# Editing a minibinder against a Brassicaceae F-box domain-containing protein

The target was an F-box domain-containing protein from Brassicaceae: MASSSSFYSPTPSTSMPQLMKPEEPRNWAELPPELISSILLRLNSIQILEKAQKVCRSWRRICKDPSMWRRVDMYNDGDLGSMGYDLEIMCRHAVDRSQGGLLEIDLWYFGTDELLNYIADRSSNLKSLRLIMCYPIADEGFVEAVRKLPLLEYLEVTYGAMSGEALKVAGQSCPNLKKLRLNSETNHQFNDEELNDKKALGIAESMPELRHLQLVGNTLTNRGLTAILDGCPHLEHLDLRKCFNVRLEGDLEKRCSERIRELRRPDDSTADHPYGFNIEDLLGPNNYYWDDLSAGYPYGANVYDLSDCSDDYSDEFY

The starting binder was: MTKYEQEYDAYTMLTITSILLEEGYKYLAKDAYDKVKNNYDIEEFSDKTKEYYEKLKKKLEELQ

The two are predicted to dock like this:
């Protein structure tokens, strides 16, 4: 019989006591998930896909959660030829991660008919669509898309070429529209006064629930404005800056000033209405509120899944 | 790597630094800040980014 020593395996007791207060994490993966989600919700979609999801596996997992992608913001400087990443591919990926839960999307410069309809096919609950300087989008692609978005409450088309008929289809397809921003350059006036009011008539005939209307640089006349006031009885905010065919005089002036709580007049300053890239708009606690008339407030934080497109980063950053 | 891409990335890391400082995670805030300092030429960036970088530098120095 072998004498077996009962082996007490005393833990080697020379483990040094922690000399520091270890409560503050020294490892990116140890951050509370709620904080990670809060950080991610303050970033736009490009920042998440290019940097934040690559911090570590924990961050990547959270970035894959569909609830993270209820709002997609593709804000960029528009210099598409010099970028090292493909914004369309990134946008499609963000939409896929939303798993049909996308509520808000902002496209800056790179939007196309094909991308818009990819979004519309997968995002029937969309509440907010903003198309900023997306020149490739035409009436036909726009009309096809809005027919798939019946819950839309907020629409922006800035410097796009949407016709009055396309806007009428949008209003008919989206009965809950409350906000419209339709900004254009004033250089496209027609000699025929009837043509100048086509967009205003499309709005007036199809968007009775509008509460906020921005028409910076529109060619509408007093007839078009009268039609809007008749067709949009709930209008509370009206921005007519650079609408140089409008004359707010007499009964029309009185009607506007009595019905509209926030009125911006044709000659009012546009200094607070920039559509250029501004690095401050990307980041910080104020990123959620950079548009005075936008419904672009991000939804609350939720746990996020990991991304397939991300590299496996260790707990070491990068 | 364009200047736009570099500034975009750096500003993202500065925002993360700022949020971590607000929440009291000083070590990881410093780590995020040092990654900006070590990997980018801040003097090539816009005045707004340089101002933000210097603001965060001052905050980190106050915690040492």
């Amino acid at each position: 019989m072998a004498s077996s020593s009962s082996f007490y395996s005393p833990t080697p007791s020379t483990s040094m006591p922690q000399l520091m207060k270890p409560e503050e994490p020294r490892n990116w993966a140890e951050l509370p998930p709620e904080l990670i989600s809060s950080i991610l919700l303050r970033l736009n979609s490009i920042q998440i896909l290019e940097k934040a999801q690559k911090v570590c596996r924990s961050w990547r997992r959270i970035c894959k959660d569909p609830s993270m992608w209820r709002r997609v913001d593709m804000y960029n400087d528009g210099d598409l030829g010099s970028m090292g990443y493909d914004l369309e591919i990134m946008c499609r990926h963000a939409v896929d991660r939303s798993q049909g839960g996308l509520l808000e999307i902002d496209l800056w410069y790179f939007g196309t008919d094909e991308l818009l309809n990819y979004i519309a096919d997968r995002s029937s609950n969309l509440k907010s669509l903003r198309l900023i300087m997306c020149y490739p989008i035409a009436d036909e692609g726009f009309v096809e898309a809005v027919r798939k978005l019946p819950l839309l409450e907020y629409l922006e088309v800035t410097y796009g070429a949407m016709s009055g008929e396309a806007l009428k289809v949008a209003g008919q397809s989206c009965p809950n529209l409350k906000k419209l921003r339709l900004n254009s350059e004033t250089n496209h006036q027609f000699n025929d006064e009837e043509l100048n009011d086509k967009k205003a008539l499309g709005i007036a005939e199809s968007m009775p629930e509008l509460r906020h209307l921005q028409l910076v640089g529109n060619t509408l006349t007093n007839r078009g404005l009268t039609a809007i006031l008749d067709g949009c009885p709930h209008l509370e905010h009206l921005d007519l800056r650079k609408c140089f065919n409008v004359r707010l005089e007499g009964d029309l002036e009185k009607r506007c000033s009595e019905r509209i709580r926030e009125l911006r007049r044709p000659d009012d300053s546009t200094a607070d209405h920039p559509y250029g890239f501004n690095i401050e708009d990307l980041l910080g606690p104020n990123n959620y509120y950079w548009d005075d008339l936008s419904a672009g407030y991000p939804y609350g934080a939720n746990v996020y899944d990991l991304s397939d497109c991300s590299d496996d980063y260790s707990d070491e950053f990068y | 790597m364009t200047k736009y891409e570099q500034e975009y990335d750096a500003y993202t890391m500065l925002t993360i630094t700022s949020i971590l400082l607000e929440e009291g995670y000083k070590y990881l805030a410093k780590d995020a800040y040092d990654k900006v300092k070590n990997n980018y030429d801040i003097e090539e960036f816009s005045d707004k980014t340089k101002e933000y970088y210097e603001k965060l530098k001052k905050k980190l120095e106050e915690l040492q």

All structures and outcomes described here were predicted by computation, and none was measured in an experiment.

## Step 1: L to V at position 20, E to K at 22, L to M at 28

Predicted affinity fell when the binder changed from L to V at position 20, E to K at 22 and L to M at 28. Binder L20 had touched target W28, L31 and I39, whereas the shorter valine reached only W28. Reversing the charge at 22 removed a salt bridge to target R42, and binder M28 lost target L31 while adding a backbone hydrogen bond to target E24. Any of these losses could have mattered, and the starting sequence remained the working design.

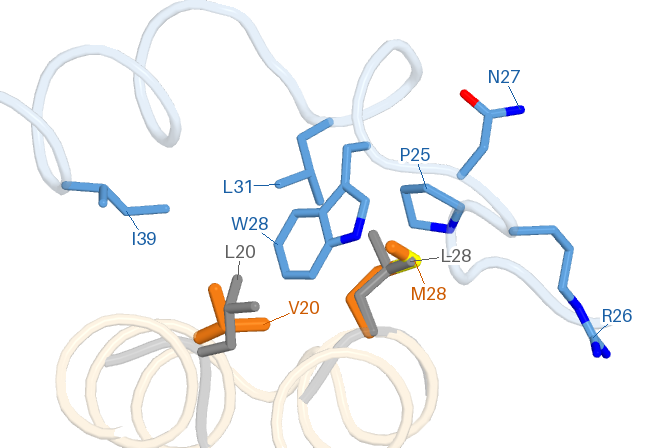
L to M at position 28 and L to V at 20 near target W28, L31 and I39, with the old binder overlaid on the new pose, old side chains gray, new ones orange and target residues blue. Here and below, any dashes link polar atoms that lie close in one sampled model; some don't hold up in repeat predictions, and the text doesn't count them.

## Step 2: T to L at position 12, Y to V at 25

Pairing T to L at position 12 with Y to V at 25 was computed to be highly unfavorable. Leucine reached target L43 but could not replace threonine's hydrogen bond to target Q47. The binder's Y25 had covered target P25, L31, P32 and L35, while valine met only L31. Both edits plausibly carried a cost, and both were dropped.

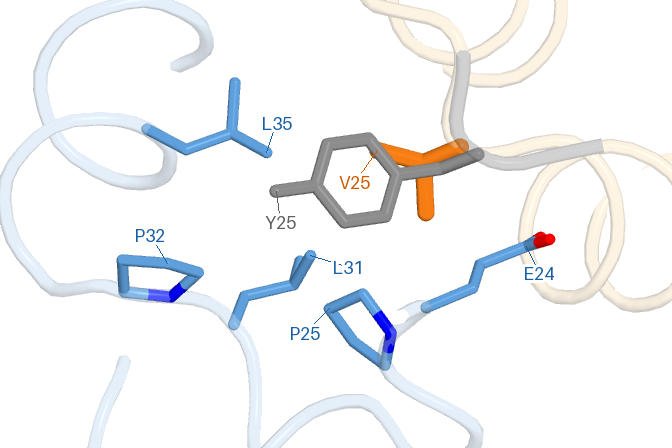
Y to V at position 25, with target P25, L31, P32 and L35.

## Step 3: Y to R at position 11

Changing Y to R at position 11 left predicted affinity about level. Tyrosine had rested against target I279 and L283, while arginine only grazed Q47 and L283. New contacts elsewhere, including binder Y4 with target D79, may have compensated. The working design kept tyrosine.

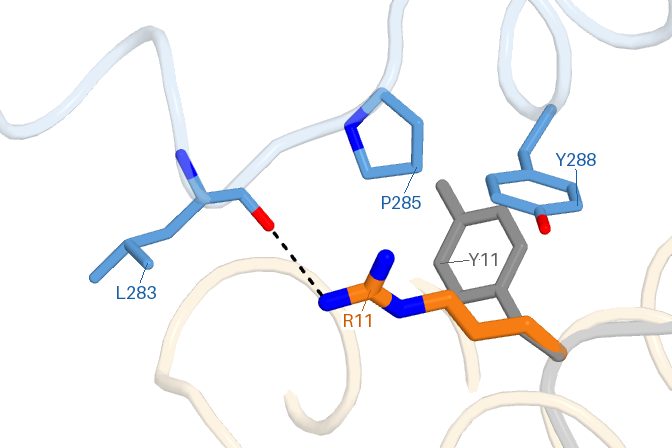
Y to R at position 11 near target L283, P285 and Y288, with the old binder overlaid on the new pose.

## Step 4: L to E at position 20

With L to E at position 20, the modelled interaction got much weaker, and the edit was discarded. The variant could not be placed reliably, so its contacts were unknown. Leucine had sat among target W28, L31 and I39, suggesting that this nonpolar patch could not repay the cost of stripping water from a charged group.

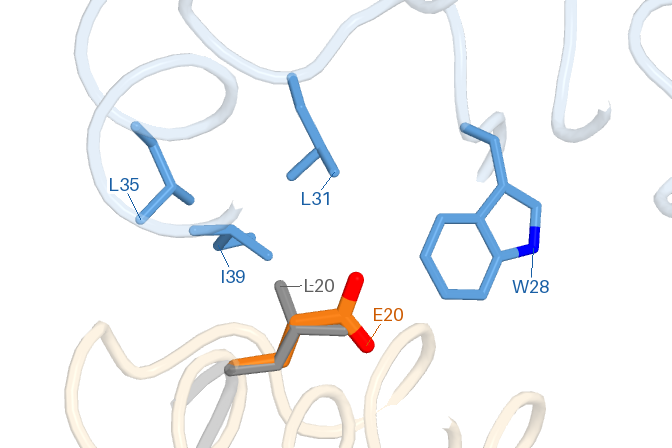
L to E at position 20, overlaid on the earlier pose beside target W28, L31, L35 and I39.

## Step 5: Y to F at position 27

The edit Y to F at position 27 was computed to be neutral and was not adopted. Both residues lay against target R26 and hydrogen-bonded through their backbone to target E24. Neither contact appeared to need the tyrosine hydroxyl.

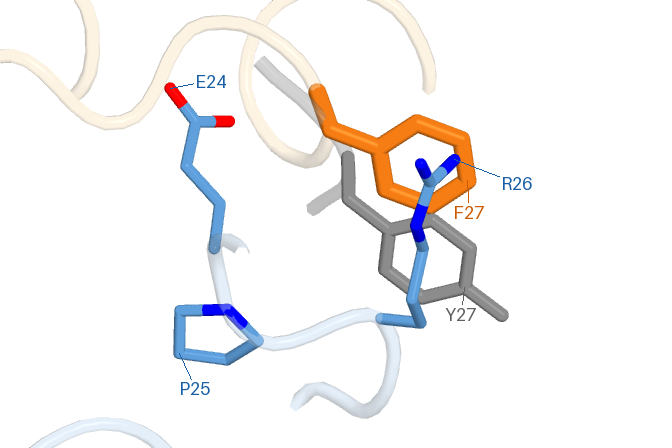
Y to F at position 27, with target E24, P25 and R26.

## Step 6: E to P at position 7, I to V at 19

Predicted affinity fell sharply after E to P at position 7 and I to V at 19. Valine retained isoleucine's contacts with target I39 and R42. Binder E7 had no stable partner and proline merely brushed target K51, yet the binder adopted a different pose. Proline lacks the backbone NH that helices use for hydrogen bonding, so it may have distorted the first helix, although it was not tested alone. Neither edit was kept.

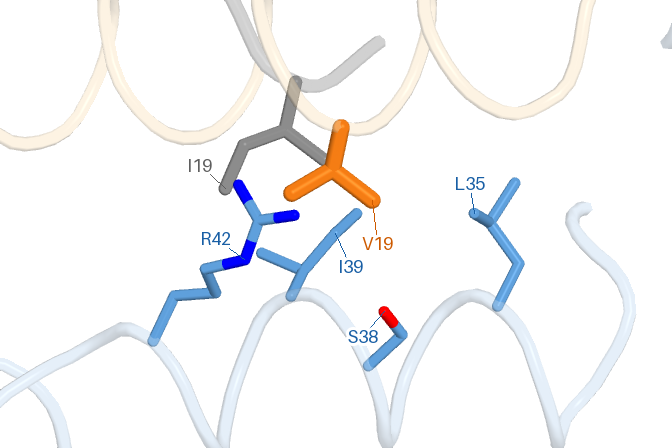
I to V at position 19, with target L35, S38, I39 and R42.

## Step 7: E to Q at position 5

Changing E to Q at position 5 made the modelled interaction stronger. Glutamine preserved the hydrogen bond to the target's G84 backbone and the contact with Y85, and also settled against G84. Binder T2 gained a hydrogen bond to the target's M83 backbone. A neutral amide may have been easier to bury against this loop than a carboxylate. Q5 entered the working design.

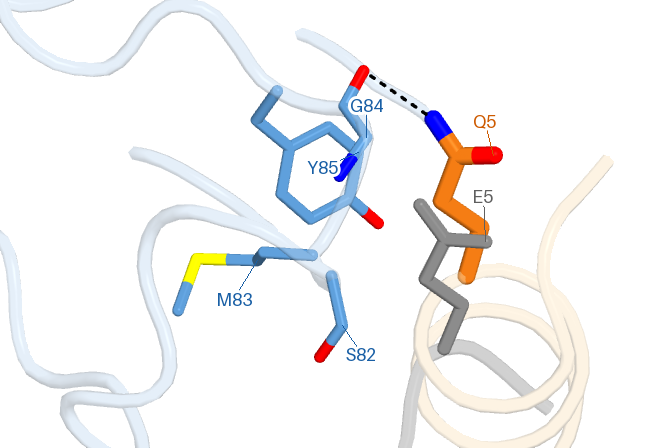
E to Q at position 5, with target S82, M83, G84 and Y85.

## Step 8: Y to M at position 8, T to E at 15

Predicted affinity rose with Y to M at position 8 and T to E at 15. Methionine kept tyrosine's contact with target Q47 but gave up target I46 and hydrogen bonds to target N44 and the Y75 backbone. Binder E15 stayed against target L43 and added a hydrogen bond to Q47. That bond may have helped, but the contacts did not fully explain the gain. Both edits were carried forward.

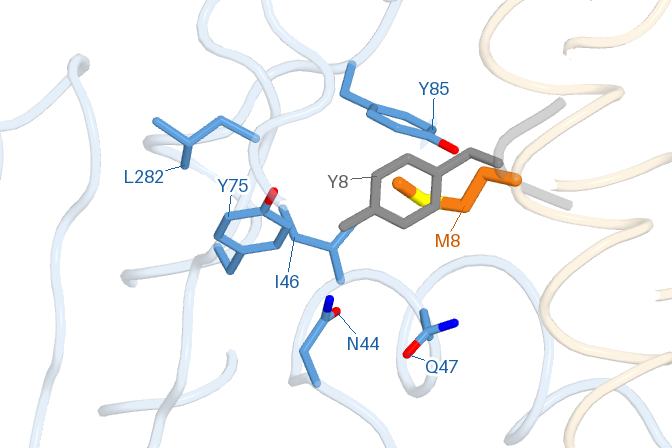
Y to M at position 8, with target N44, I46, Q47 and Y75.

## Step 9: M to F at position 13, K to W at 35, D to E at 47

Together, M to F at position 13, K to W at 35 and D to E at 47 were computed to be strongly unfavorable. Binder F13 kept target K51 and added V55, binder W35 only skimmed K51, and position 47 still had no lasting contact. Elsewhere, binder L28 lost target P25, while binder D9 gained a salt bridge to target K51. These changes offered no clear reason for so large a decline. The edits were set aside.

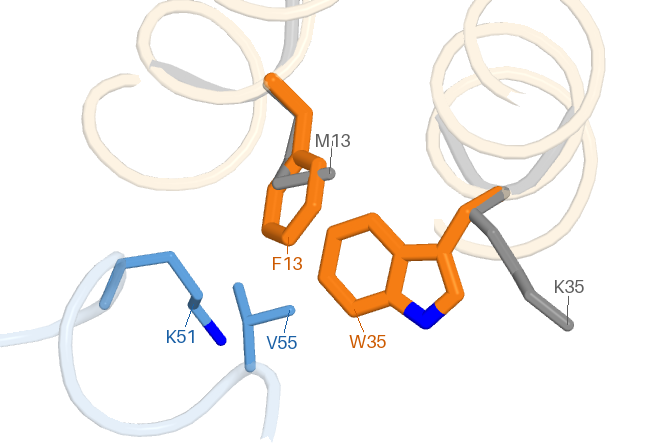
M to F at position 13 and K to W at 35 near target K51 and V55, with the old binder overlaid on the new pose.

## Step 10: D to W at position 9, Y to R at 25, K to R at 26

The modelled interaction got far weaker with D to W at position 9, Y to R at 25 and K to R at 26. Binder W9 still touched target K51, and binder R26 kept the backbone bond to target E24. Arginine at 25, like valine earlier, retained only target L31. Binder T2 and Q5 also lost their hydrogen bonds to the target's backbone. Both regions may have contributed, and the working design stayed unchanged.

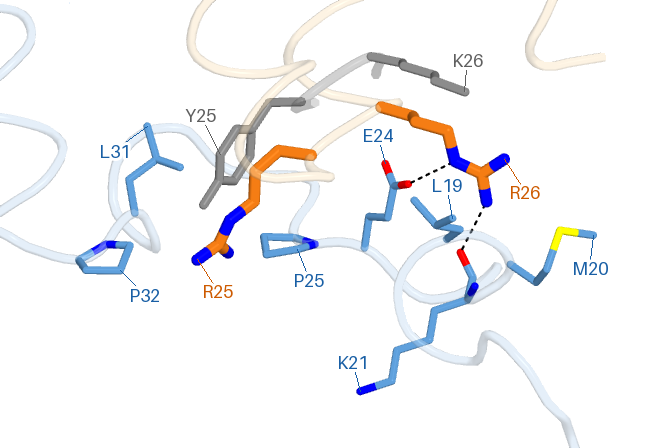
Y to R at position 25 and K to R at 26, with target E24, P25, L31 and P32.

## Step 11: M to S at position 1, T to S at 12, E to Q at 15

After M to S at position 1, T to S at 12 and E to Q at 15, predicted affinity fell. Position 1 remained without a stable partner, binder S12 and Q15 both preserved hydrogen bonds to target Q47, and Q15 added target L283. The contacts left the decline unexplained, though the lost methyl group or negative charge might have mattered. None of the edits was retained.

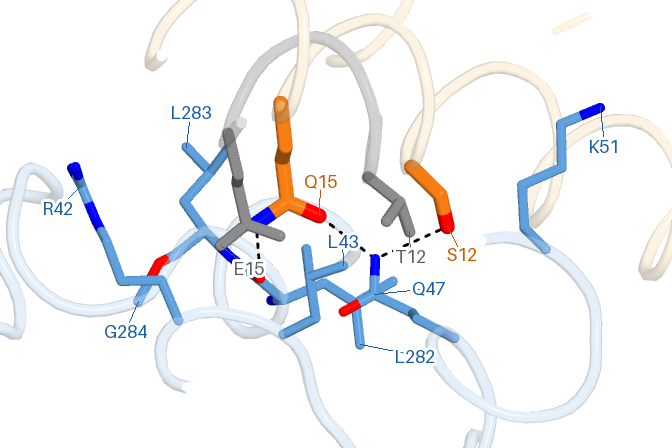
E to Q at position 15 and T to S at 12, with target L43, Q47, K51 and L283.

## Step 12: M to F at position 8, L to A at 28, A to G at 32

The combination of M to F at position 8, L to A at 28 and A to G at 32 was computed to be favorable. Where methionine had met only target Q47, phenylalanine also reached I46, E50 and Y85. Binder A28 traded leucine's packing along target P25 to W28 and L31 for a backbone hydrogen bond to W28. Binder G32 only grazed that tryptophan, which alanine had rested against. Broader aromatic packing, a reseating allowed by the smaller residues, or both could explain the gain. All three edits joined the working design.

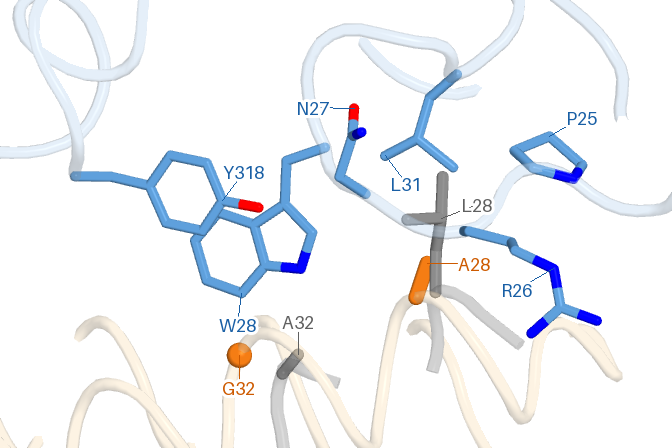
L to A at position 28 and A to G at 32, with target P25, W28, L31 and Y318.

## Step 13: E to Q at position 23, K to R at 48

Predicted affinity hardly moved with E to Q at position 23 and K to R at 48, and neither was kept. Binder residue 23 lay against target L35 in both forms, suggesting that its charge mattered little. Neither side chain at 48 engaged the target consistently.

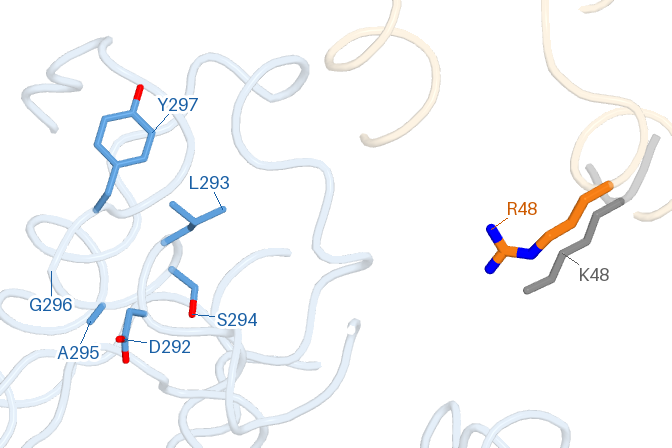
K to R at position 48, with target D292 through Y297.

## Step 14: E to D at position 15

Shortening E to D at position 15 left the modelled interaction essentially unchanged. Aspartate still hydrogen-bonded to target Q47, so either length apparently served. The working design retained glutamate.

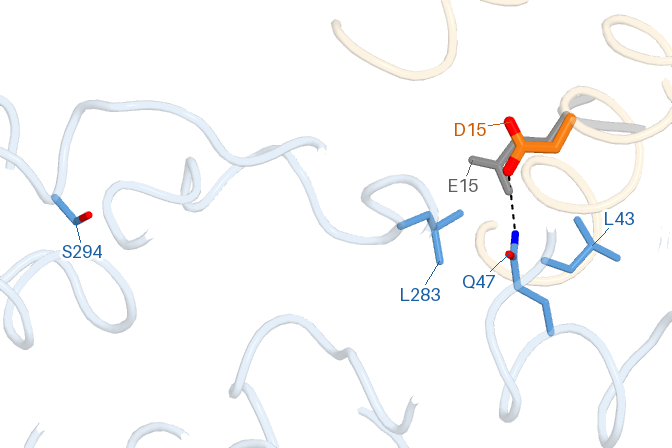
E to D at position 15, with target L43, Q47, L283 and S294.

## Step 15: K to H at position 26, G to R at 32

With K to H at position 26 and G to R at 32, predicted affinity fell steeply. Histidine preserved the backbone bond to target E24. Arginine pressed against target W28, while binder M13 and I16 both lost contact with that ring. The bulky residue may have crowded the first helix away, though its effect was not isolated. Both edits were rejected.

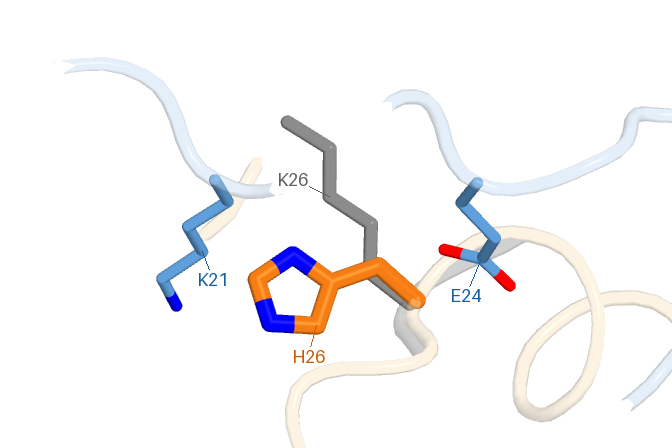
K to H at position 26 near target K21 and E24, with the old binder overlaid on the new pose.

## The final design and what the predictions favored

The best design came from step 12: MTKYQQEFDAYTMLEITSILLEEGYKYAAKDGYDKVKNNYDIEEFSDKTKEYYEKLKKKLEELQ

It carried E to Q at position 5, Y to F at 8, T to E at 15, L to A at 28 and A to G at 32. Its predicted affinity was far above that of the start, and its interface was modelled with confidence.

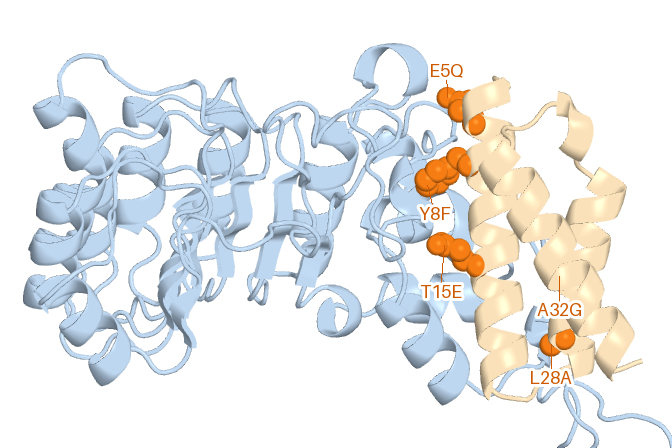
The final complex, with the target pale blue, the binder pale orange and side chains that differ from the start as orange spheres.

The predictions favored a nonpolar binder face, with I16, I19 and L20 covering the target patch around W28, L31 and I39, and Y25 beside target P25 and L35. Around target Q47, they favored phenylalanine at binder position 8, a hydrogen-bonding threonine at 12 and either acidic residue at 15. Neutral glutamine at 5 suited the target's M83 to Y85 loop, and binder E22 paired with target R42. Small residues at 28 and 32 did well alongside F8, while positions 11, 23, 27 and 48 tolerated the edits tried.

The clearest thing to avoid was a negative charge at binder position 20. Less directly, because the edits came in groups, the predictions also disfavored replacing Y25, shrinking L20, reversing the charge at 22, placing proline in the first helix and putting a bulky residue at 32.